Researcher: What is the target, and where does the binder sit?

Modeller: It is a SpoVT-AbrB domain-containing protein from a marine sediment metagenome, possibly just one domain of it. The site spans a helix, neighbouring loops and several strands. All structures and binding effects here are computed predictions, with no laboratory measurement behind them.

Researcher: The target sequence is: MRPQDPDDLNKIATGALRSMELSGYDYPIRKLRRSGDVCCVTLPLQVRGFLELRGGDWLTFGSTRWSGVVAFVKVTADQYECIAADGRKDFRKLARKVQGKKGGVRVSVPPAIREILSAKVGDFLMFGLGPRASMITIAAIKGGGDSAGSRRTG

The starting 94-residue minibinder, our first reference, is: LLFKELGDSGARNSKLIVLMEFVEDVLKQVSRDIKKGKVTEEQAKRIIDALKDLALVIEALAGPEDEERVRRIKREIRELKELADRVFEERRKQ

This is the structural model for those sequences.
Amino acid sequence: MRPQDPDDLNKIATGALRSMELSGYDYPIRKLRRSGDVCCVTLPLQVRGFLELRGGDWLTFGSTRWSGVVAFVKVTADQYECIAADGRKDFRKLARKVQGKKGGVRVSVPPAIREILSAKVGDFLMFGLGPRASMITIAAIKGGGDSAGSRRTG
Amino acid sequence: LLFKELGDSGARNSKLIVLMEFVEDVLKQVSRDIKKGKVTEEQAKRIIDALKDLALVIEALAGPEDEERVRRIKREIRELKELADRVFEERRKQ
């Protein structure tokens, strides 16, 4: 039997990731944020560069054989239109258009993908450059709440 | 369900694999940035302390098949600390 239980290990990991966030250094980690009726994440520069993302591009998400780990790939706007025209309904549920704005590029994370990740607003998403070109992995680590962006009024 | 070839159906801890890759990538990135003067001493202290904590989590989750990789991660964290100490001590003398 291991000497440390899983909850303690998770607290250590969450504390480390929060400390990294507070350092101001740019890692391939981002918090899941609420944006209206959806949950969004900003894409790290490492991910945007690896995929060579441009305005109008799409990401399509999918599960992996690793529990709690998902992946996504870039789909150009032309590719999206071709695939979507084939009437593949599961594709449309898992594809999201990349949105550019000053200070970053972001994407909403489909509800089914958030469920696989067990990710909630305020959790960290760790991005991995997969062993295959153009594929990114993500996994979630509990964030312990959003103390950096929280407004404590109640 | 698009990415069946990623991963395996074995007993491997999937979060361990992602966490090890994350730590290895951060070690490479931070080492380069310290050498280039892009990291403050305060940032380096926070990063190294956080990496040590992540290494504890990795070590606790690792099985025999990951033992060499975990040893390498721990060694690279020690080397990063030594690098940071040298760089920032040298800068204080200037």
């Amino acid at each position: 039997m291991r000497p440390q239980d899983p909850d303690d290990l998770n607290k250590i990991a969450t504390g480390a990731l929060r400390s990294m966030e507070l350092s101001g250094y740019d890692y391939p980690i981002r918090k899941l944020r609420r944006s209206g009726d959806v949950c969004c994440v900003t894409l790290p520069l490492q991910v945007r560069g690896f995929l060579e993302l441009r305005g109008g591009d799409w990401l399509t998400f999918g599960s992996t054989r690793w529990s709690g780990v998902v992946a996504f790939v870039k789909v150009t706007a032309d590719q999206y239109e071709c695939i979507a025209a084939d009437g593949r309904k599961d594709f449309r549920k898992l594809a999201r258009k990349v949105q550019g704005k000053k200070g970053g590029v972001r994407v909403s994370v489909p509800p089914a993908i958030r469920e696989i990740l067990s990710a909630k607003v305020g959790d960290f998403l760790m991005f991995g450059l997969g062993p295959r070109a153009s594929m990114i992995t993500i996994a979630a680590i509990k964030g312990g709440g959003d103390s950096a962006g929280s407004r404590r009024t109640g | 369900l698009l990415f069946k070839e990623l991963g395996d159906s074995g007993a491997r801890n999937s979060k361990l694999i992602v966490l090890m890759e994350f730590v290895e990538d951060v070690l490479k990135q931070v080492s380069r940035d310290i050498k280039k003067g892009k990291v403050t001493e305060e940032q380096a202290k926070r990063i190294i302390d956080a990496l040590k904590d992540l290494a504890l989590v990795i070590e606790a989750l690792a099985g025999p098949e990951d033992e060499e990789r975990v040893r390498r991660i721990k060694r690279e964290i020690r080397e990063l600390k030594e690098l940071a100490d040298r760089v920032f001590e040298e800068r204080r003398k200037q």

Tell me what the binder edits K4R, V26E and I47V do to predicted affinity.

Modeller: They lower it sharply, and no reliable complex emerges. Binder Val26 and Ile47 both lie against target Tyr27, so adding a charge and trimming a side chain may spoil that shared packing.

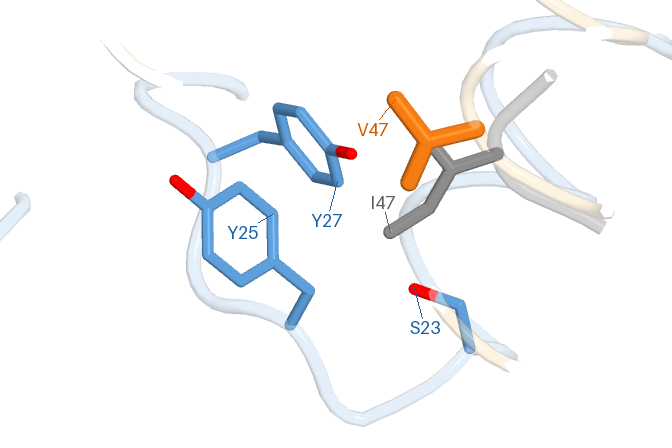
I47V near target Ser23, Tyr25 and Tyr27, with the old side chain gray, the new one orange and target residues blue. Each close-up shows one of several predicted models, with close polar atoms joined by dashes; the description keeps to bonds found in a majority of the models.

Researcher: Is the D8N, I17T, I47R variant predicted to be worse at binding than the reference?

Modeller: Yes, far worse, again without a dependable placement. Binder Ile17 covers target Trp66, and binder Ile47 meets target Tyr25 and Tyr27. Polar threonine and long, charged arginine may fit those spots poorly.

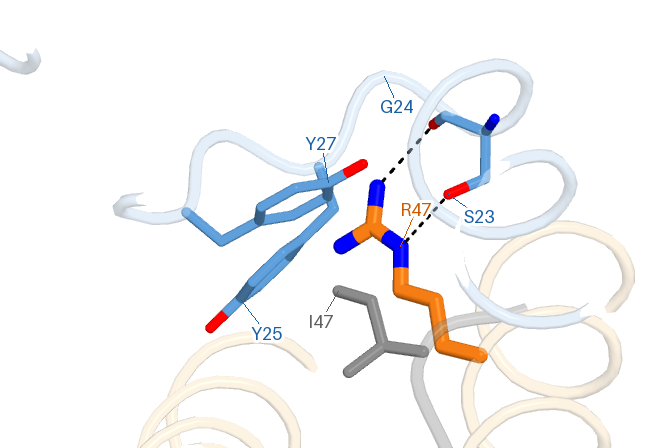
I47R beside target Ser23, Tyr25 and Tyr27.

Researcher: Does F3Y with A50E and L61Y bind less well in the prediction?

Modeller: Yes, less well, despite new hydrogen bonds from the binder's Tyr3, Glu50 and Tyr61 to the target's Thr60, Ser19 and Leu9 respectively. Three others disappear. Glu50 also gives up alanine's contact with target Ala16, and a charge beside target Met20 may be costly.

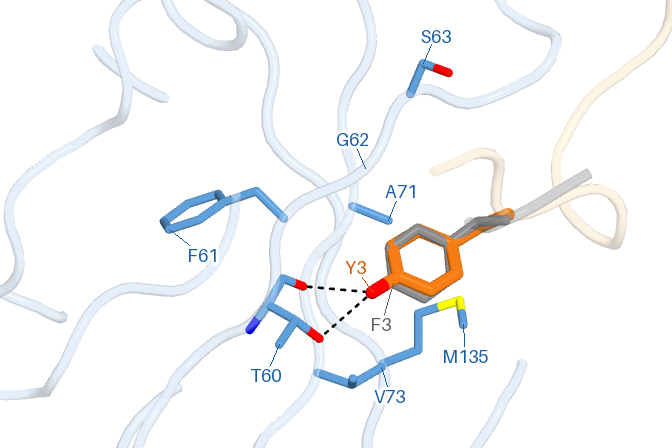
F3Y among target Thr60, Phe61, Val73 and Met135.

Researcher: What do I17F, F22V and A60D do to predicted affinity?

Modeller: They lower it. Binder positions 17 and 60 keep their partners, but Val22 cannot reach target Leu17, Met20 and Tyr27 as phenylalanine does. An underfilled hydrophobic pocket is a plausible cause.

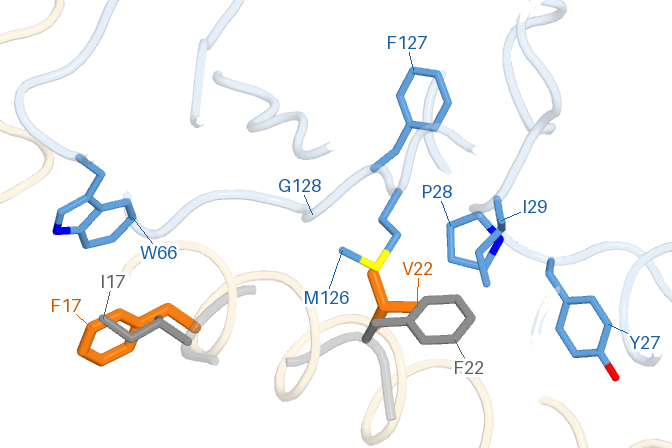
F22V and I17F with target Pro28, Ile29, Trp66 and Met126.

Researcher: Is F3Y with F22H and V30N predicted to be worse?

Modeller: Yes, much worse, and its placement is uncertain. Binder Phe22 sits among nonpolar side chains and binder Val30 rests on target Tyr25, so making both polar probably weakens the central packing.

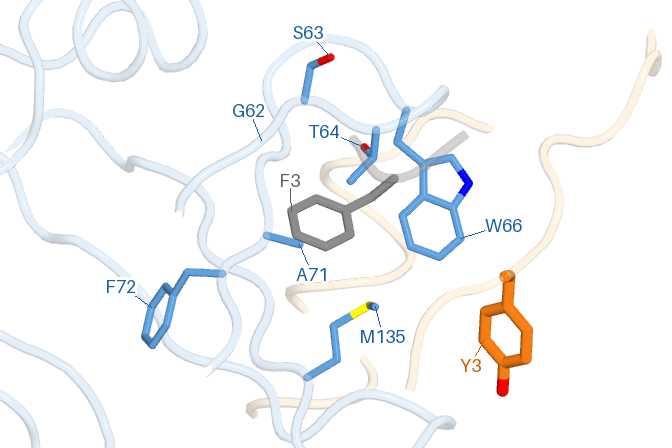
F3Y near target Ser63, Phe72 and Met135, with the variant laid onto the earlier design's pose.

Researcher: Is D8N with V57L expected to bind less well?

Modeller: Yes, far less well. Binder position 8 goes from marginal contact to nothing steady. In the binder's second helix, Leu57 keeps target Leu9 and Ala13 but loses Ile12, so it may be the wrong shape. The binder's N-terminal loop also loses backbone hydrogen bonds.

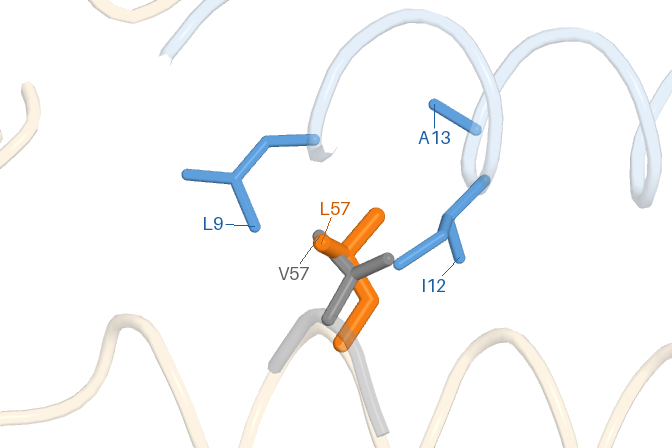
V57L against target Leu9, Ile12 and Ala13.

Researcher: Tell me what K4R and S14G do to predicted affinity.

Modeller: They raise it, and this becomes the reference. The contacts don't explain why: binder Arg4 swaps a backbone hydrogen bond to target Arg65 for like-charge proximity, and binder Gly14 gives up serine's packing on target Trp66 and bond to target Ser67.

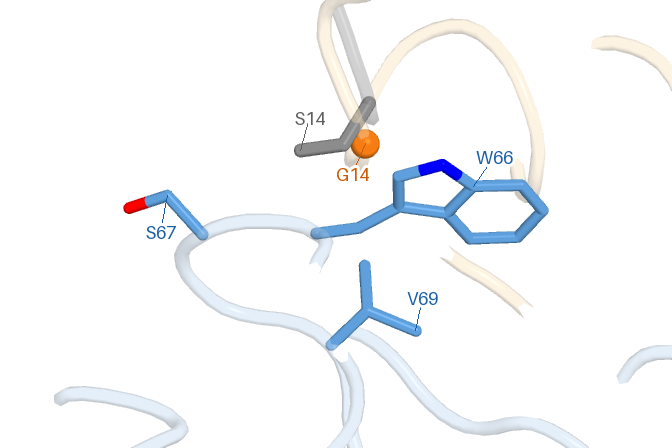
S14G near target Trp66, Ser67 and Val69.

Researcher: Is R4S with Q29L predicted to be worse than that reference?

Modeller: No, they're comparable, so the reference stays. Binder Ser4 regains the backbone bond to target Arg65. Binder Leu29 loses glutamine's side-chain bonds to target Tyr25, Asp26 and Gln46, but packs against Gln46. Gains and losses may cancel.

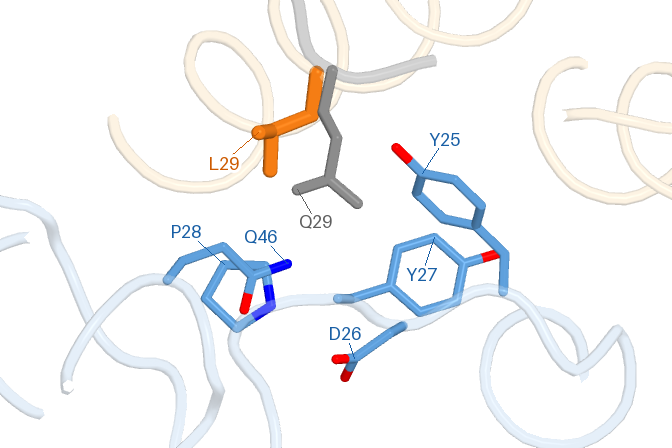
Q29L beside target Tyr25, Asp26 and Gln46.

Researcher: Does V30T with Q43M and L51S bind less well in the model?

Modeller: Yes, less well. Binder Thr30 trades its hold on target Tyr25 for a hydrogen bond to Tyr27, and binder Met43 cannot make glutamine's bond to the backbone of target Ser23. Binder position 51 remains marginal. A looser grip around that target loop may be responsible.

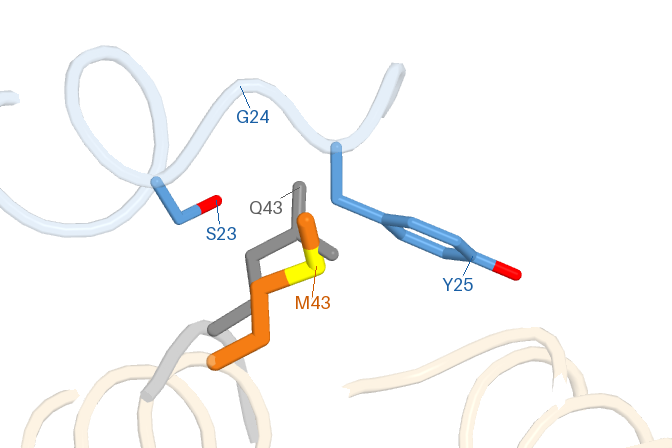
Q43M near target Ser23, Gly24 and Tyr25.

Researcher: What do D33S and V57Q do to predicted affinity?

Modeller: They lower it greatly, leaving no trustworthy complex. Binder Asp33 hydrogen-bonds to target Tyr25, which shorter serine may not reach. Glutamine at binder position 57 would bring a longer, polar group against target Ile12 and Ala13.

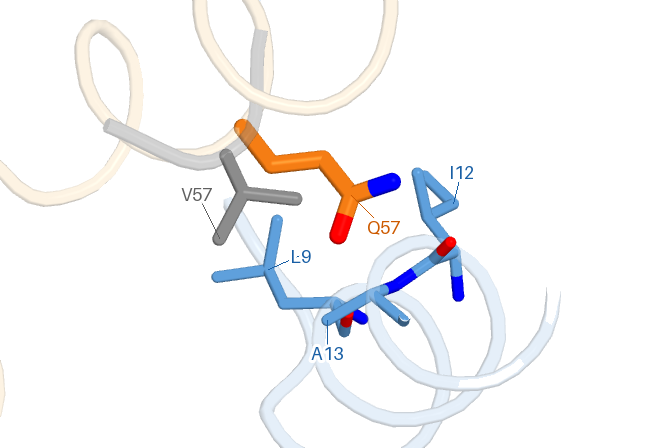
V57Q by target Leu9, Ile12 and Ala13, with the variant laid onto the earlier design's pose.

Researcher: Is the I17V, E21R, R46I variant predicted to be worse?

Modeller: No, it's better, and it becomes the reference. Binder Val17 still contacts target Trp66. Binder Arg21 donates a hydrogen bond to the backbone of target Leu129, which glutamate only grazes. Binder Ile46 extends its packing from target Ser23 to Ser19. Any of the three could contribute.

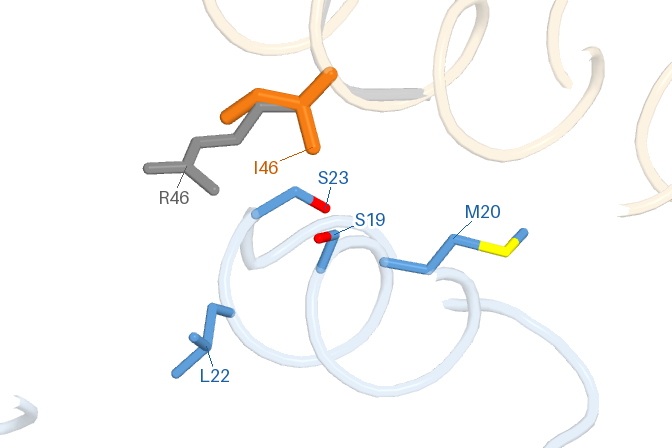
R46I alongside target Ser19, Met20 and Ser23.

Researcher: Is D8Q with Q29H expected to bind less well?

Modeller: Yes, less well. Binder position 8 remains peripheral, while binder His29 keeps only a backbone bond to target Tyr25. Unlike leucine, it gains no packing on target Gln46, which may leave glutamine's lost bonds uncompensated.

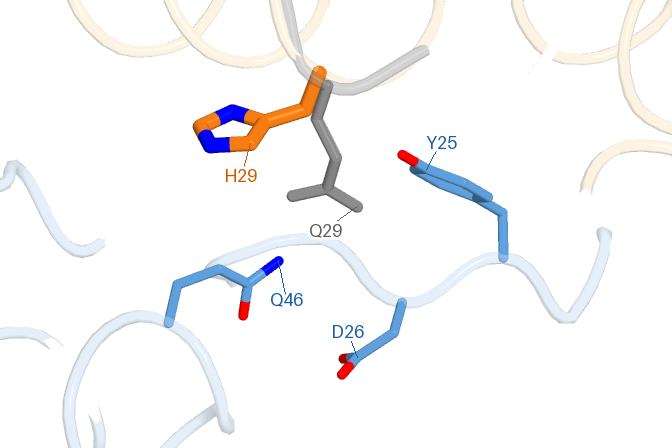
Q29H near target Tyr25, Asp26 and Gln46.

Researcher: Tell me what L6P, D25N and I47T do to predicted affinity.

Modeller: They raise it, and all three carry forward. Binder Asn25 bonds to the backbone of target Leu129, and its amide can donate where aspartate cannot. Binder Thr47 hydrogen-bonds to target Tyr27 using a hydroxyl that isoleucine and valine lack. Binder Pro6 loses leucine's contacts, including the backbone bond to target Arg65, and binder Phe3 sheds several, suggesting that this loop's grip is dispensable.

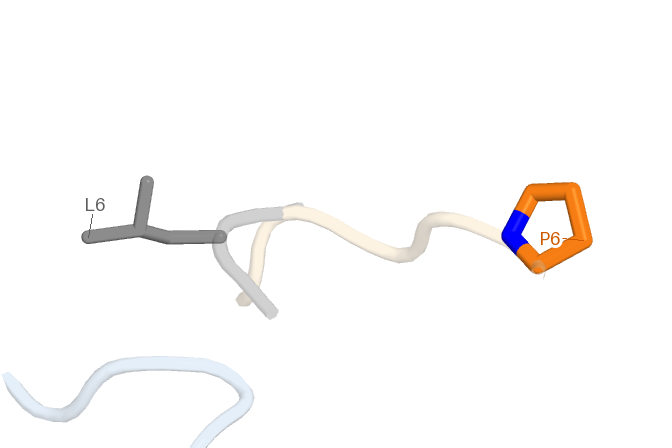
L6P, with the old binder laid onto the new pose and no target residue close enough to draw.

Researcher: Is E5D with V17L and Q29N predicted to be worse?

Modeller: Yes, worse. Binder Asp5 and Leu17 both touch target Trp66, but the shorter binder Asn29 keeps only the bond to target Gln46, losing Tyr25 and Asp26. Binder Arg21 also loses packing on target residues 128 to 130. Either loss could matter.

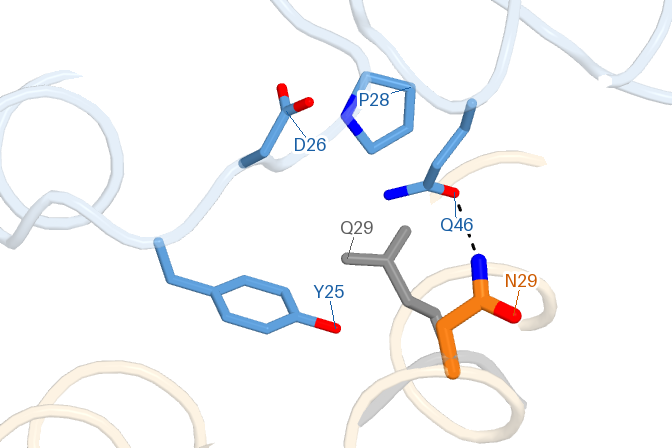
Q29N beside target Tyr25, Asp26 and Gln46.

Researcher: Does R21I with K38P and D53Y bind less well in the prediction?

Modeller: No, about as well, and the reference stays. Binder Ile21 retains target Gly128 and Pro131, binder Tyr53 meets target Ile12 as aspartate does, and binder position 38 has little contact either way. These positions seem tolerant.

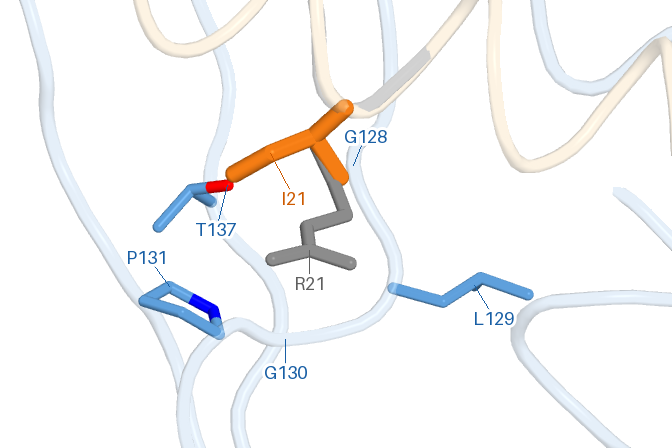
R21I near target Gly128, Leu129 and Pro131.

Researcher: What do E5W and F22W do to predicted affinity?

Modeller: They lower it. Binder Trp5 picks up target Thr137, and binder Trp22 keeps phenylalanine's partners while bonding to the backbone of target Pro28. However, binder Val18 loses target Met126 and Ile138, so the larger ring may displace its neighbours.

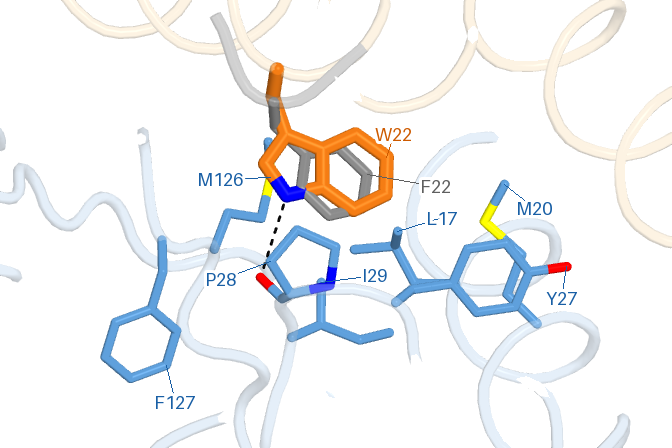
F22W among target Leu17, Met20, Pro28, Ile29 and Met126.

Researcher: Is V18A with F22M and Q43W predicted to be worse?

Modeller: Yes, worse. Binder Ala18 only brushes the strands that valine packs against, binder Met22 loses target Leu17, Met20 and Pro28, and binder Trp43 drops the bond to target Ser23. Thinner hydrophobic packing probably contributes.

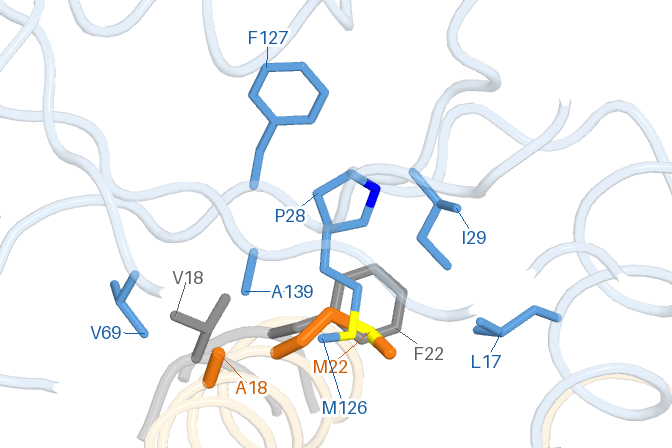
F22M and V18A with target Ile29, Val69, Met126 and Ala139.

Researcher: Which design is best overall?

Modeller: The one carrying K4R, L6P, S14G, I17V, E21R, D25N, R46I and I47T. It is predicted to bind far better than the start, with a confidently modelled interface.

Its sequence is: LLFREPGDSGARNGKLVVLMRFVENVLKQVSRDIKKGKVTEEQAKITIDALKDLALVIEALAGPEDEERVRRIKREIRELKELADRVFEERRKQ

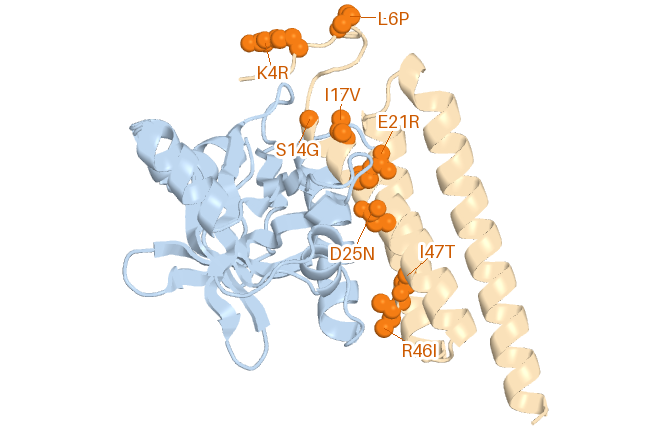
The final complex, with the target pale blue, the binder pale orange and side chains that differ from the start as orange spheres.

Researcher: So what does this target want from a binder?

Modeller: Edits always come in groups, so individual roles are inferred. The predictions favor a hydrophobic centre, with binder Phe22 in the pocket of target Leu17, Met20, Pro28, Ile29 and Met126, and binder Val18 on the adjacent strands. Along the target helix they favor compact, nonpolar binder residues, notably Ala50 and Val57.

Around the target's Ser23 to Tyr27 loop, they favor the binder's Val30 for packing and its Gln29, Asp33, Gln43 and Thr47 for hydrogen bonds, although leucine at 29 appears tolerable. They also favor a donor such as binder Asn25 facing the backbone of target Leu129.

They disfavor smaller, larger or polar replacements for binder Phe22, longer side chains at binder position 57, and charges at binder positions 26, 47 and 50. Extra contacts from the binder's N-terminal loop bring no evident predicted benefit.